Substitutions in a nanobody designed against phosphoribosyl-ATP pyrophosphatase

The target is a bacterial phosphoribosyl-ATP pyrophosphatase.

Target sequence: MTEQNHILDAVYGVILARKATQTENSYTASLMRKGLDSVLKKVGEEATELVIAGKGGVADEVVYEAADLFFHTLLLLSYQDIPLERVYTELRRRFGISGIDEKNSRTT

Starting nanobody, numbered sequentially along the chain: EVQLVESGGGLVQPGRSLTLSCAASGFTYRIIAMGWYRQAPGKQRELVAAIAGGGIEYADSVKGRFTISRDNAKNSIYLQMNSLRPEDTALYYCAAYATNSTNPYWGQGTQVTVSS

Backbone model:
């Protein structure tokens, strides 16, 4: 079950579906209607909250703020029409760029 | 070739039920959400229901009457529409979101007409 759909994919899918709606009771639609600066502000706020939680050392608080930061990062990606796959590709590239032993141990 | 094929539309009387189906095929990237949208004449397309992982979203106007479900093995979604009203008359579109895009892939639509 865990390998079929990652929760961040599901969250991003819901964000995308909500983006296309005109409904007033969607948090994501409301925030996006306020514009880019509002989305960016929320990312910064949640990042700050995560720092505070990390300094406090309570695991549940760190989990809570990390989830909020992930969610609002996905909102920003959606606002700017950046497919989530682009982030995955970049992370895969960094894994290979870091000289992961499989690349250093053998060339074809 | 990416395809979304809707079926199950038709003419029904108010208060009756109808089930829509949508089958997705040809996707090379993972489908992360699917949903039903509808467009009545002279109106903008609006979300009816979406399903992504374990999360389900409904438009307020259909809550309690419509149920979306997904068959992951068949890459298909269904929309059970109960207690249909004339206001539900619209062209219903299936949409799918994949990891490689922020725009949905659309089906051709299936017409639902609720009329005496």
């Amino acid at each position: 079950m865990t390998e079929q759909n990652h929760i961040l994919d599901a969250v991003y899918g819901v964000i995308l579906a909500r983006k296309a709606t005109q409904t007033e009771n969607s948090y994501t639609a409301s925030l996006m209607r306020k514009g880019l600066d509002s989305v960016l502000k929320k990312v910064g706020e949640e990042a700050t909250e995560l720092v505070i939680a990390g300094k406090g050392g309570v695991a549940d608080e760190v989990v809570y703020e990390a989830a909020d930061l992930f969610f609002h990062t996905l909102l920003l990606l959606s606002y700017q029409d950046i497919p989530l796959e682009r982030v995955y590709t970049e992370l895969r590239r960094r894994f290979g760029i870091s000289g992961i032993d499989e690349k250093n141990s053998r060339t074809t | 070739e990416v395809q979304l094929v809707e079926s199950g539309g038709g003419l029904v009387q108010p208060g009756r039920s109808l089930t829509l189906s949508c089958a997705a095929s040809g996707f090379t990237y993972r489908i992360i959400a699917m949903g039903w949208y509808r467009q009545a004449p002279g109106k903008q397309r609006e979300l009816v229901a979406a399903i992504a992982g374990g999360g389900i979203e409904y438009a307020d106007s259909v809550k309690g009457r419509f149920t979306i479900s997904r068959d992951n093995a068949k890459n298909s979604i269904y929309l059970q529409m109960n207690s249909l009203r004339p206001e539900d008359t619209a062209l219903y579109y299936c949409a799918a979101y994949a990891t490689n895009s922020t725009n949905p892939y659309w089906g051709q639509g299936t017409q639902v007409t609720v009329s005496s």

Every structure and binding outcome described here is computed, and none has been measured.

The first variant combines I32T in CDR1 with Y97L in CDR3, and predicted affinity decreases. In the starting design, binder I32 lies against target D9, Y12 and G13, while binder Y97 covers target L16 and A17. Smaller side chains may cover this helix less well, but the variant cannot be placed reliably on the target, and the two effects cannot be separated. The starting design remains the parent, the best design so far, on which the next variant is built.

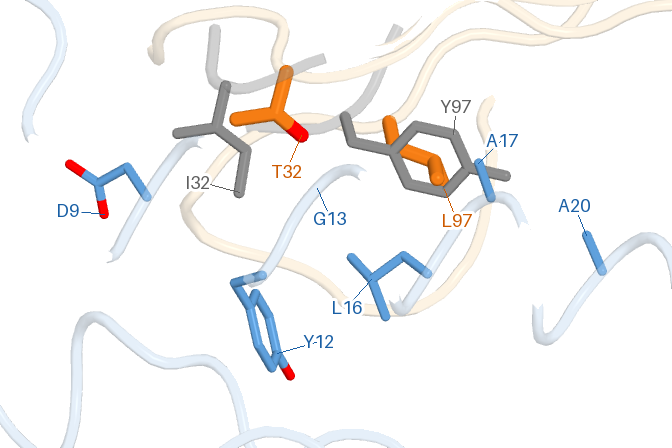
I32T and Y97L near target D9, Y12, G13, L16 and A17, with old side chains gray, new ones orange and target residues blue. Each close-up shows one of several predicted models, with close polar atoms joined by dashes; only those that persist from model to model count as bonds in the text.

With T99F in CDR3, computed binding goes up. The threonine hydrogen bonds to target E85, whereas the phenylalanine rests against target L84, E85 and Y88. Burying a ring among these side chains plausibly outweighs the polar contact given up. Binder T102 also gains a hydrogen bond to target D81, although CDR1 loses some packing. T99F is carried forward.

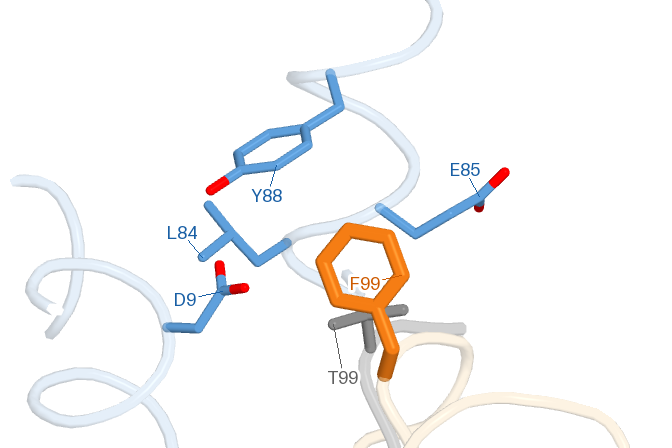
T99F beside target L84, E85 and Y88.

Pairing G53E in CDR2 with the reversion F99T decreases predicted affinity sharply. No dependable binding geometry emerges. Removing the ring probably costs its packing, and a glutamate may be hard to accommodate where binder G53 only grazes target A10, but the share of each is unknown.

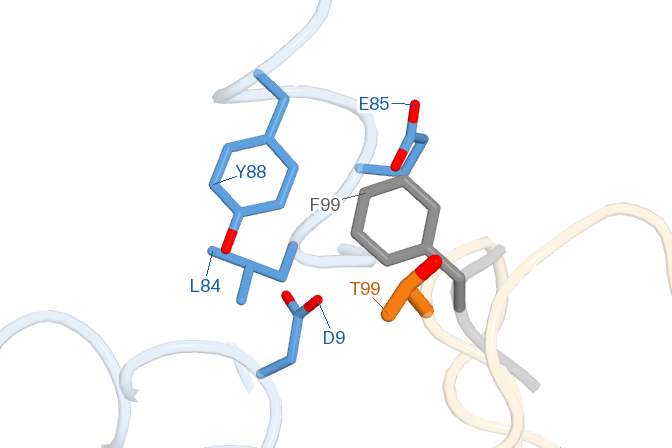
F99T with target D9, L84, E85 and Y88.

The next variant carries I32L and Y97F, and its predicted affinity increases. Binder residue 32 shifts its contact from target G13 to D9. Binder F97 keeps the tyrosine's contacts with target L16 and A17 and adds A20, a nonpolar patch that should suit a ring without a hydroxyl. Either substitution could be responsible, and both join the parent.

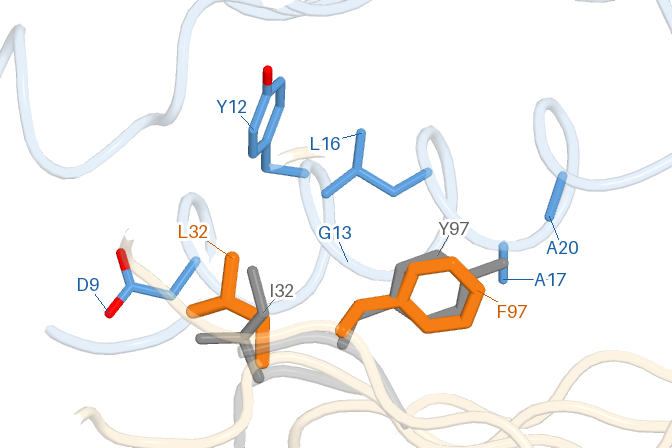
I32L and Y97F along target D9, G13, L16, A17 and A20.

F97Q makes computed binding go down. The glutamine still touches target L16 and hydrogen bonds to its backbone, but gives up A17 and A20. The new bond apparently does not repay the loss of nonpolar contact, so the parent keeps F97.

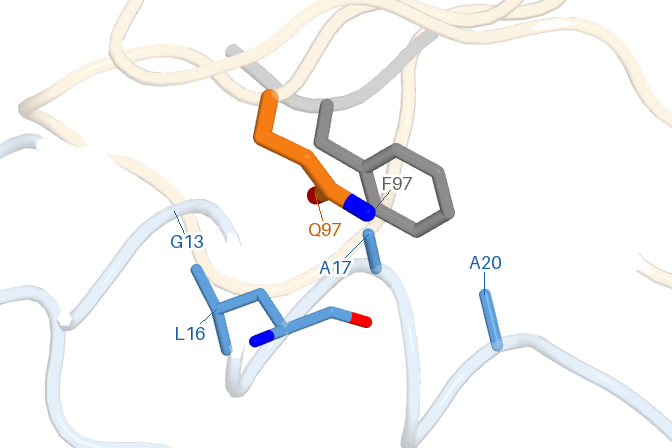
F97Q beside target L16, A17 and A20.

After A33H in CDR1, predicted affinity decreases greatly. The alanine sits against target G13, and the histidine reaches V14 and A17 as well. However, binder framework residue Y37 loses its hydrogen bond to the backbone of target A17 and its contact with A20, and the backbone of binder R45 loses its bond to target T21. The larger side chain seems to wedge the framework away from the target.

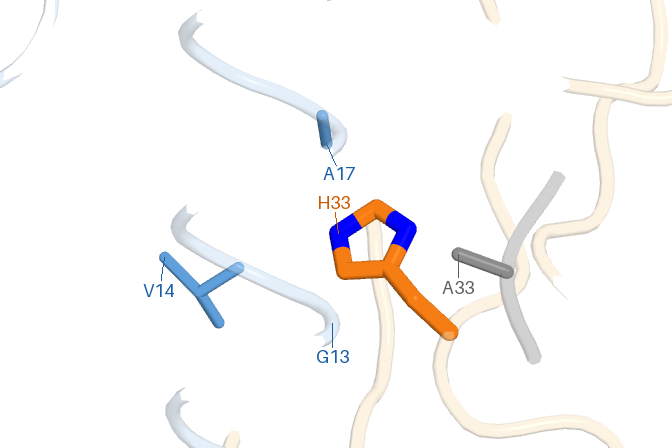
A33H facing target G13, V14 and A17.

When F99S and N100G are made together in CDR3, computed binding goes down. Serine hydrogen bonds to target E85, much as threonine does, but lacks the ring's packing against target L84 and Y88. Glycine retains little of the asparagine's contact with target E85. The result fits a preference for phenylalanine at 99, although either substitution may contribute.

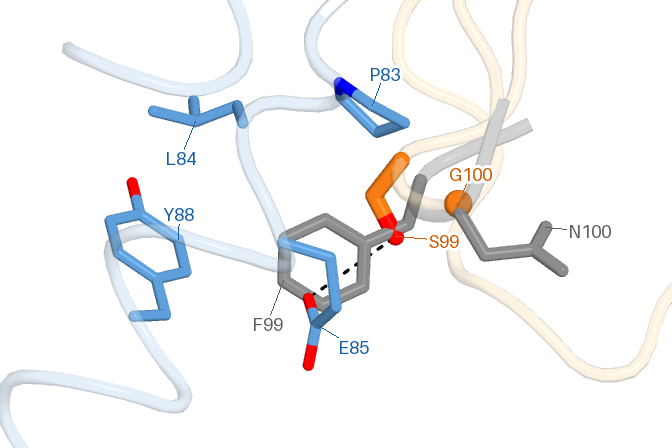
F99S and N100G near target P83, L84, E85 and Y88.

L32W brings a large decrease in predicted affinity. The parent's leucine lies against target D9, but the tryptophan variant yields no trustworthy model of the complex. One reasonable inference is that an indole is too bulky for a site that accepts leucine or isoleucine.

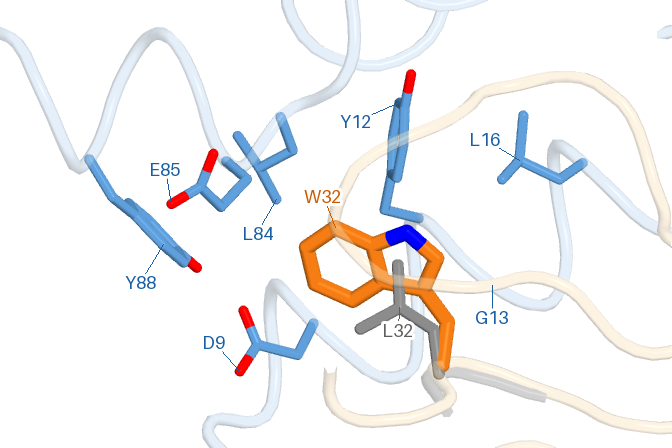
L32W among target D9, Y12, G13, L84 and Y88.

With N100K and P104I, both in CDR3, computed binding goes down steeply. In the parent, binder N100 contacts target E85, and binder P104 just brushes target A20. A lysine near a glutamate looks attractive, but the variant's placement is too uncertain to show a salt bridge or explain the loss.

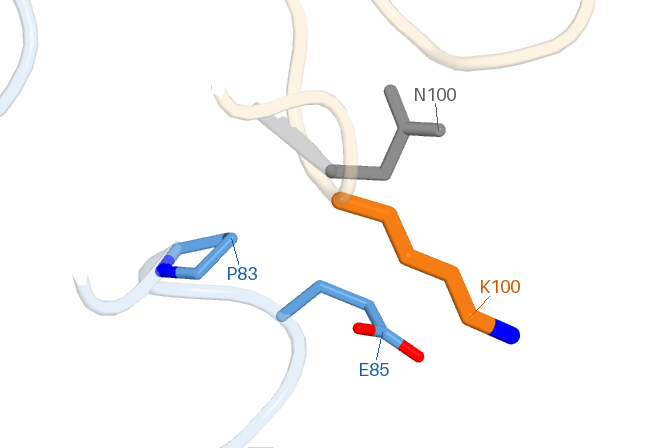
N100K near target P83 and E85, with the variant superimposed on the parent's pose.

G55I in CDR2 increases predicted affinity. The glycine makes no lasting contact with the target, whereas the isoleucine meets target I7, A10, V11 and V14. These residues form a hydrophobic stripe along one face of a helix, and covering it with a branched aliphatic side chain probably accounts for the gain. This variant becomes the parent.

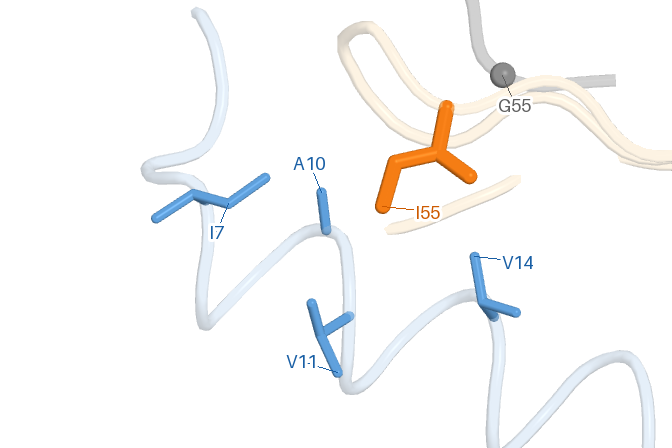
G55I with target I7, A10, V11 and V14.

Two CDR1 substitutions, T28S and L32T, together send computed binding down. In the parent, the backbone of binder T28 hydrogen bonds to target N104, while binder L32 touches target D9 and bonds through its backbone to target N5. Neither replacement holds these contacts, and binder F99 loses a backbone hydrogen bond that it makes with target E85 in this parent. Losing backbone bonds suggests that the loops shift, though neither substitution is tested alone.

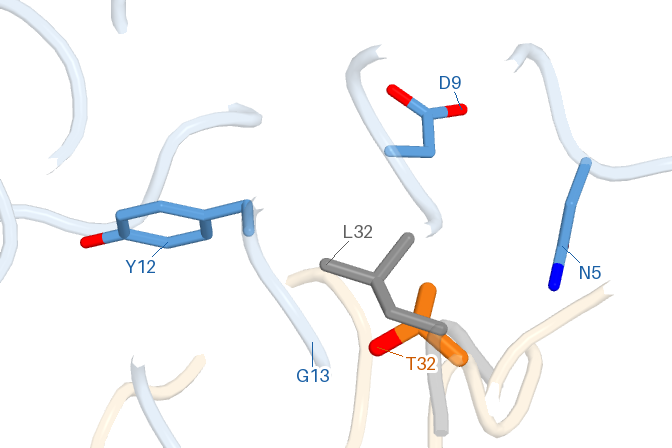
L32T near target N5, D9, Y12 and G13.

For G26L in CDR1 combined with F99Y, predicted affinity decreases. Binder residue 26 has little contact with the target in either form. Y99 keeps target E85 and Y88 but loses the phenylalanine's contacts with L84 and E102, and binder N100 slips off target E85. The added hydroxyl may reposition the ring, although an effect of G26L cannot be excluded.

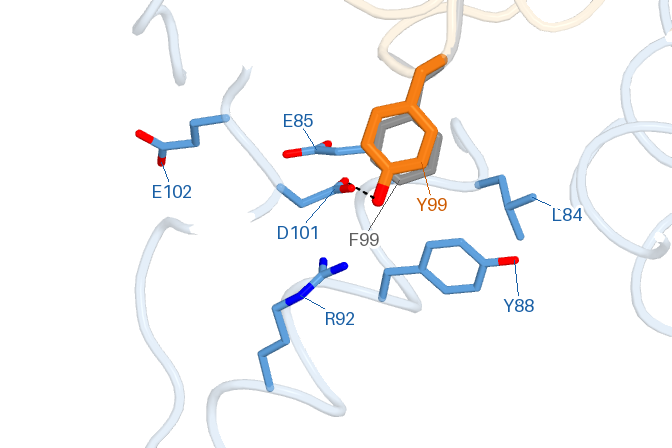
F99Y among target L84, E85, Y88, R92 and E102.

On its own, F99P makes computed binding go down. The model shows backbone hydrogen bonding to target L84 and E85, but the aromatic packing disappears. Binder N100 and T102 also lose contact with target E85 and P83, respectively. As with serine and threonine, hydrogen bonds appear to be a poor exchange for the phenyl ring.

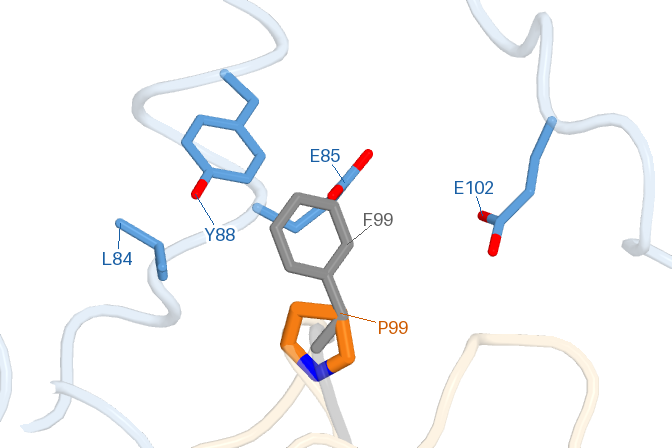
F99P beside target L84, E85, Y88 and E102.

The P104M variant shows a marked decrease in predicted affinity. Methionine settles against target A20, which proline scarcely reaches, while binder F97 loses its own contact with that residue. The two side chains may compete for one surface, or the proline may be needed to shape CDR3. Either reading also fits the earlier variant containing P104I.

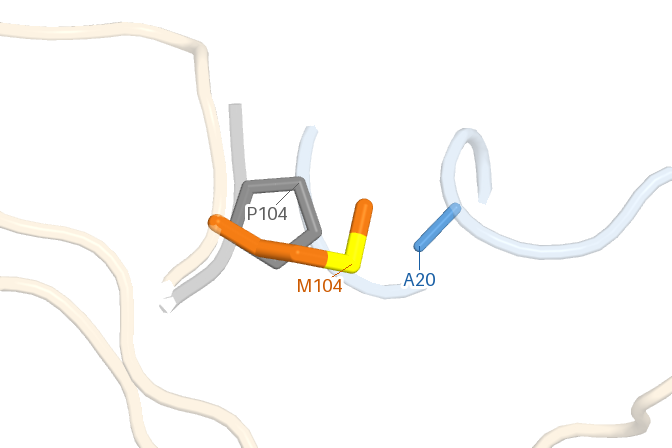
P104M next to target A20.

N100D leaves computed binding essentially unchanged. Aspartate lies against target E85 just as asparagine does, with no evident net penalty for the like charges. The backbone of binder Y29 gains a hydrogen bond to target N104, but with no overall benefit the parent keeps N100.

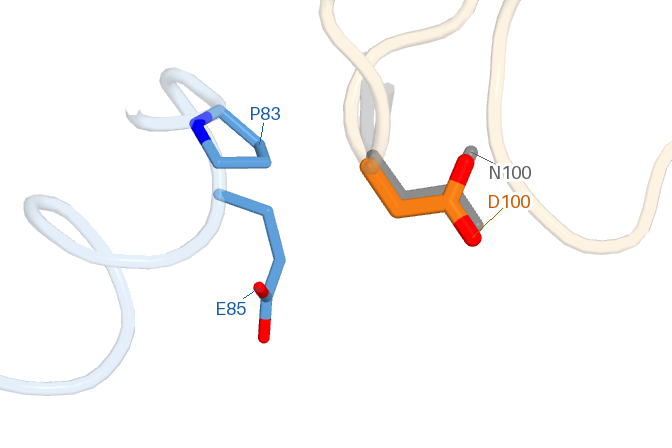
N100D near target P83 and E85.

With Y29S in CDR1, predicted affinity stays about the same. The tyrosine leans on target K103, while the serine only skims target E85. That contact with a target loop seems to contribute little, and the parent is retained.

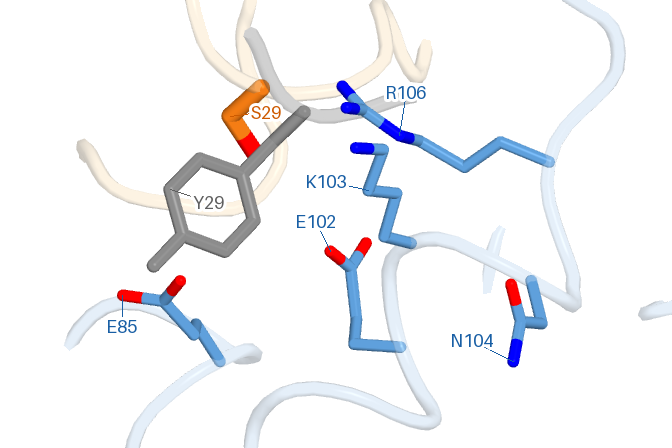
Y29S with target E85, E102, K103 and N104.

The best design of the series carries I32L, G55I, Y97F and T99F, and its predicted affinity is far higher than that of the starting nanobody.

Final sequence: EVQLVESGGGLVQPGRSLTLSCAASGFTYRILAMGWYRQAPGKQRELVAAIAGGIIEYADSVKGRFTISRDNAKNSIYLQMNSLRPEDTALYYCAAFAFNSTNPYWGQGTQVTVSS

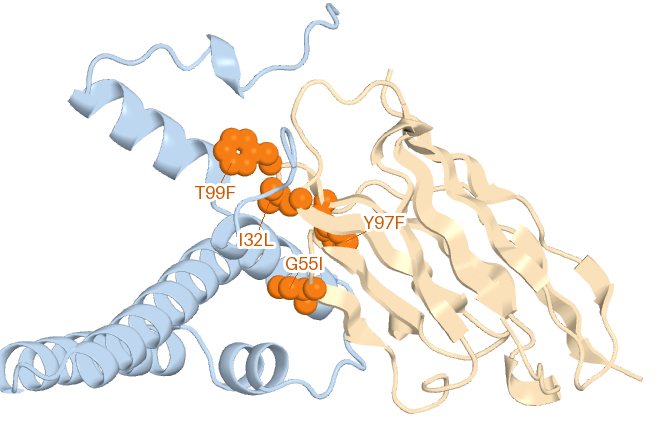
The final complex, with the target pale blue, the binder pale orange and side chains that differ from the start as orange spheres.

Against this target, the predictions favor hydrophobic side chains of the appropriate size on three helical patches. Binder position 55 favors isoleucine over glycine for covering target I7, A10, V11 and V14. Position 97 suits a phenylalanine on target L16, A17 and A20, and position 99 another on target L84, E85 and Y88. In CDR1, the preference is for a medium aliphatic residue at 32 and a small one at 33, opposite target G13.

Polar contacts surround this core in the model. Binder R30 forms salt bridges with target D9 and E102, and binder E57 with target R18. Hydrogen bonds link the CDR1 backbone to target N5 and N104, binder Y37 to the backbone of target A17, and binder T102 to target D81.

The predictions tolerate serine at binder position 29 and aspartate at 100. They disfavor bulky rings at 32 and 33, replacement of P104, and trading either phenylalanine at 97 or 99 for a polar side chain. Added contact appears most useful where it covers unused hydrophobic surface without displacing a neighbor.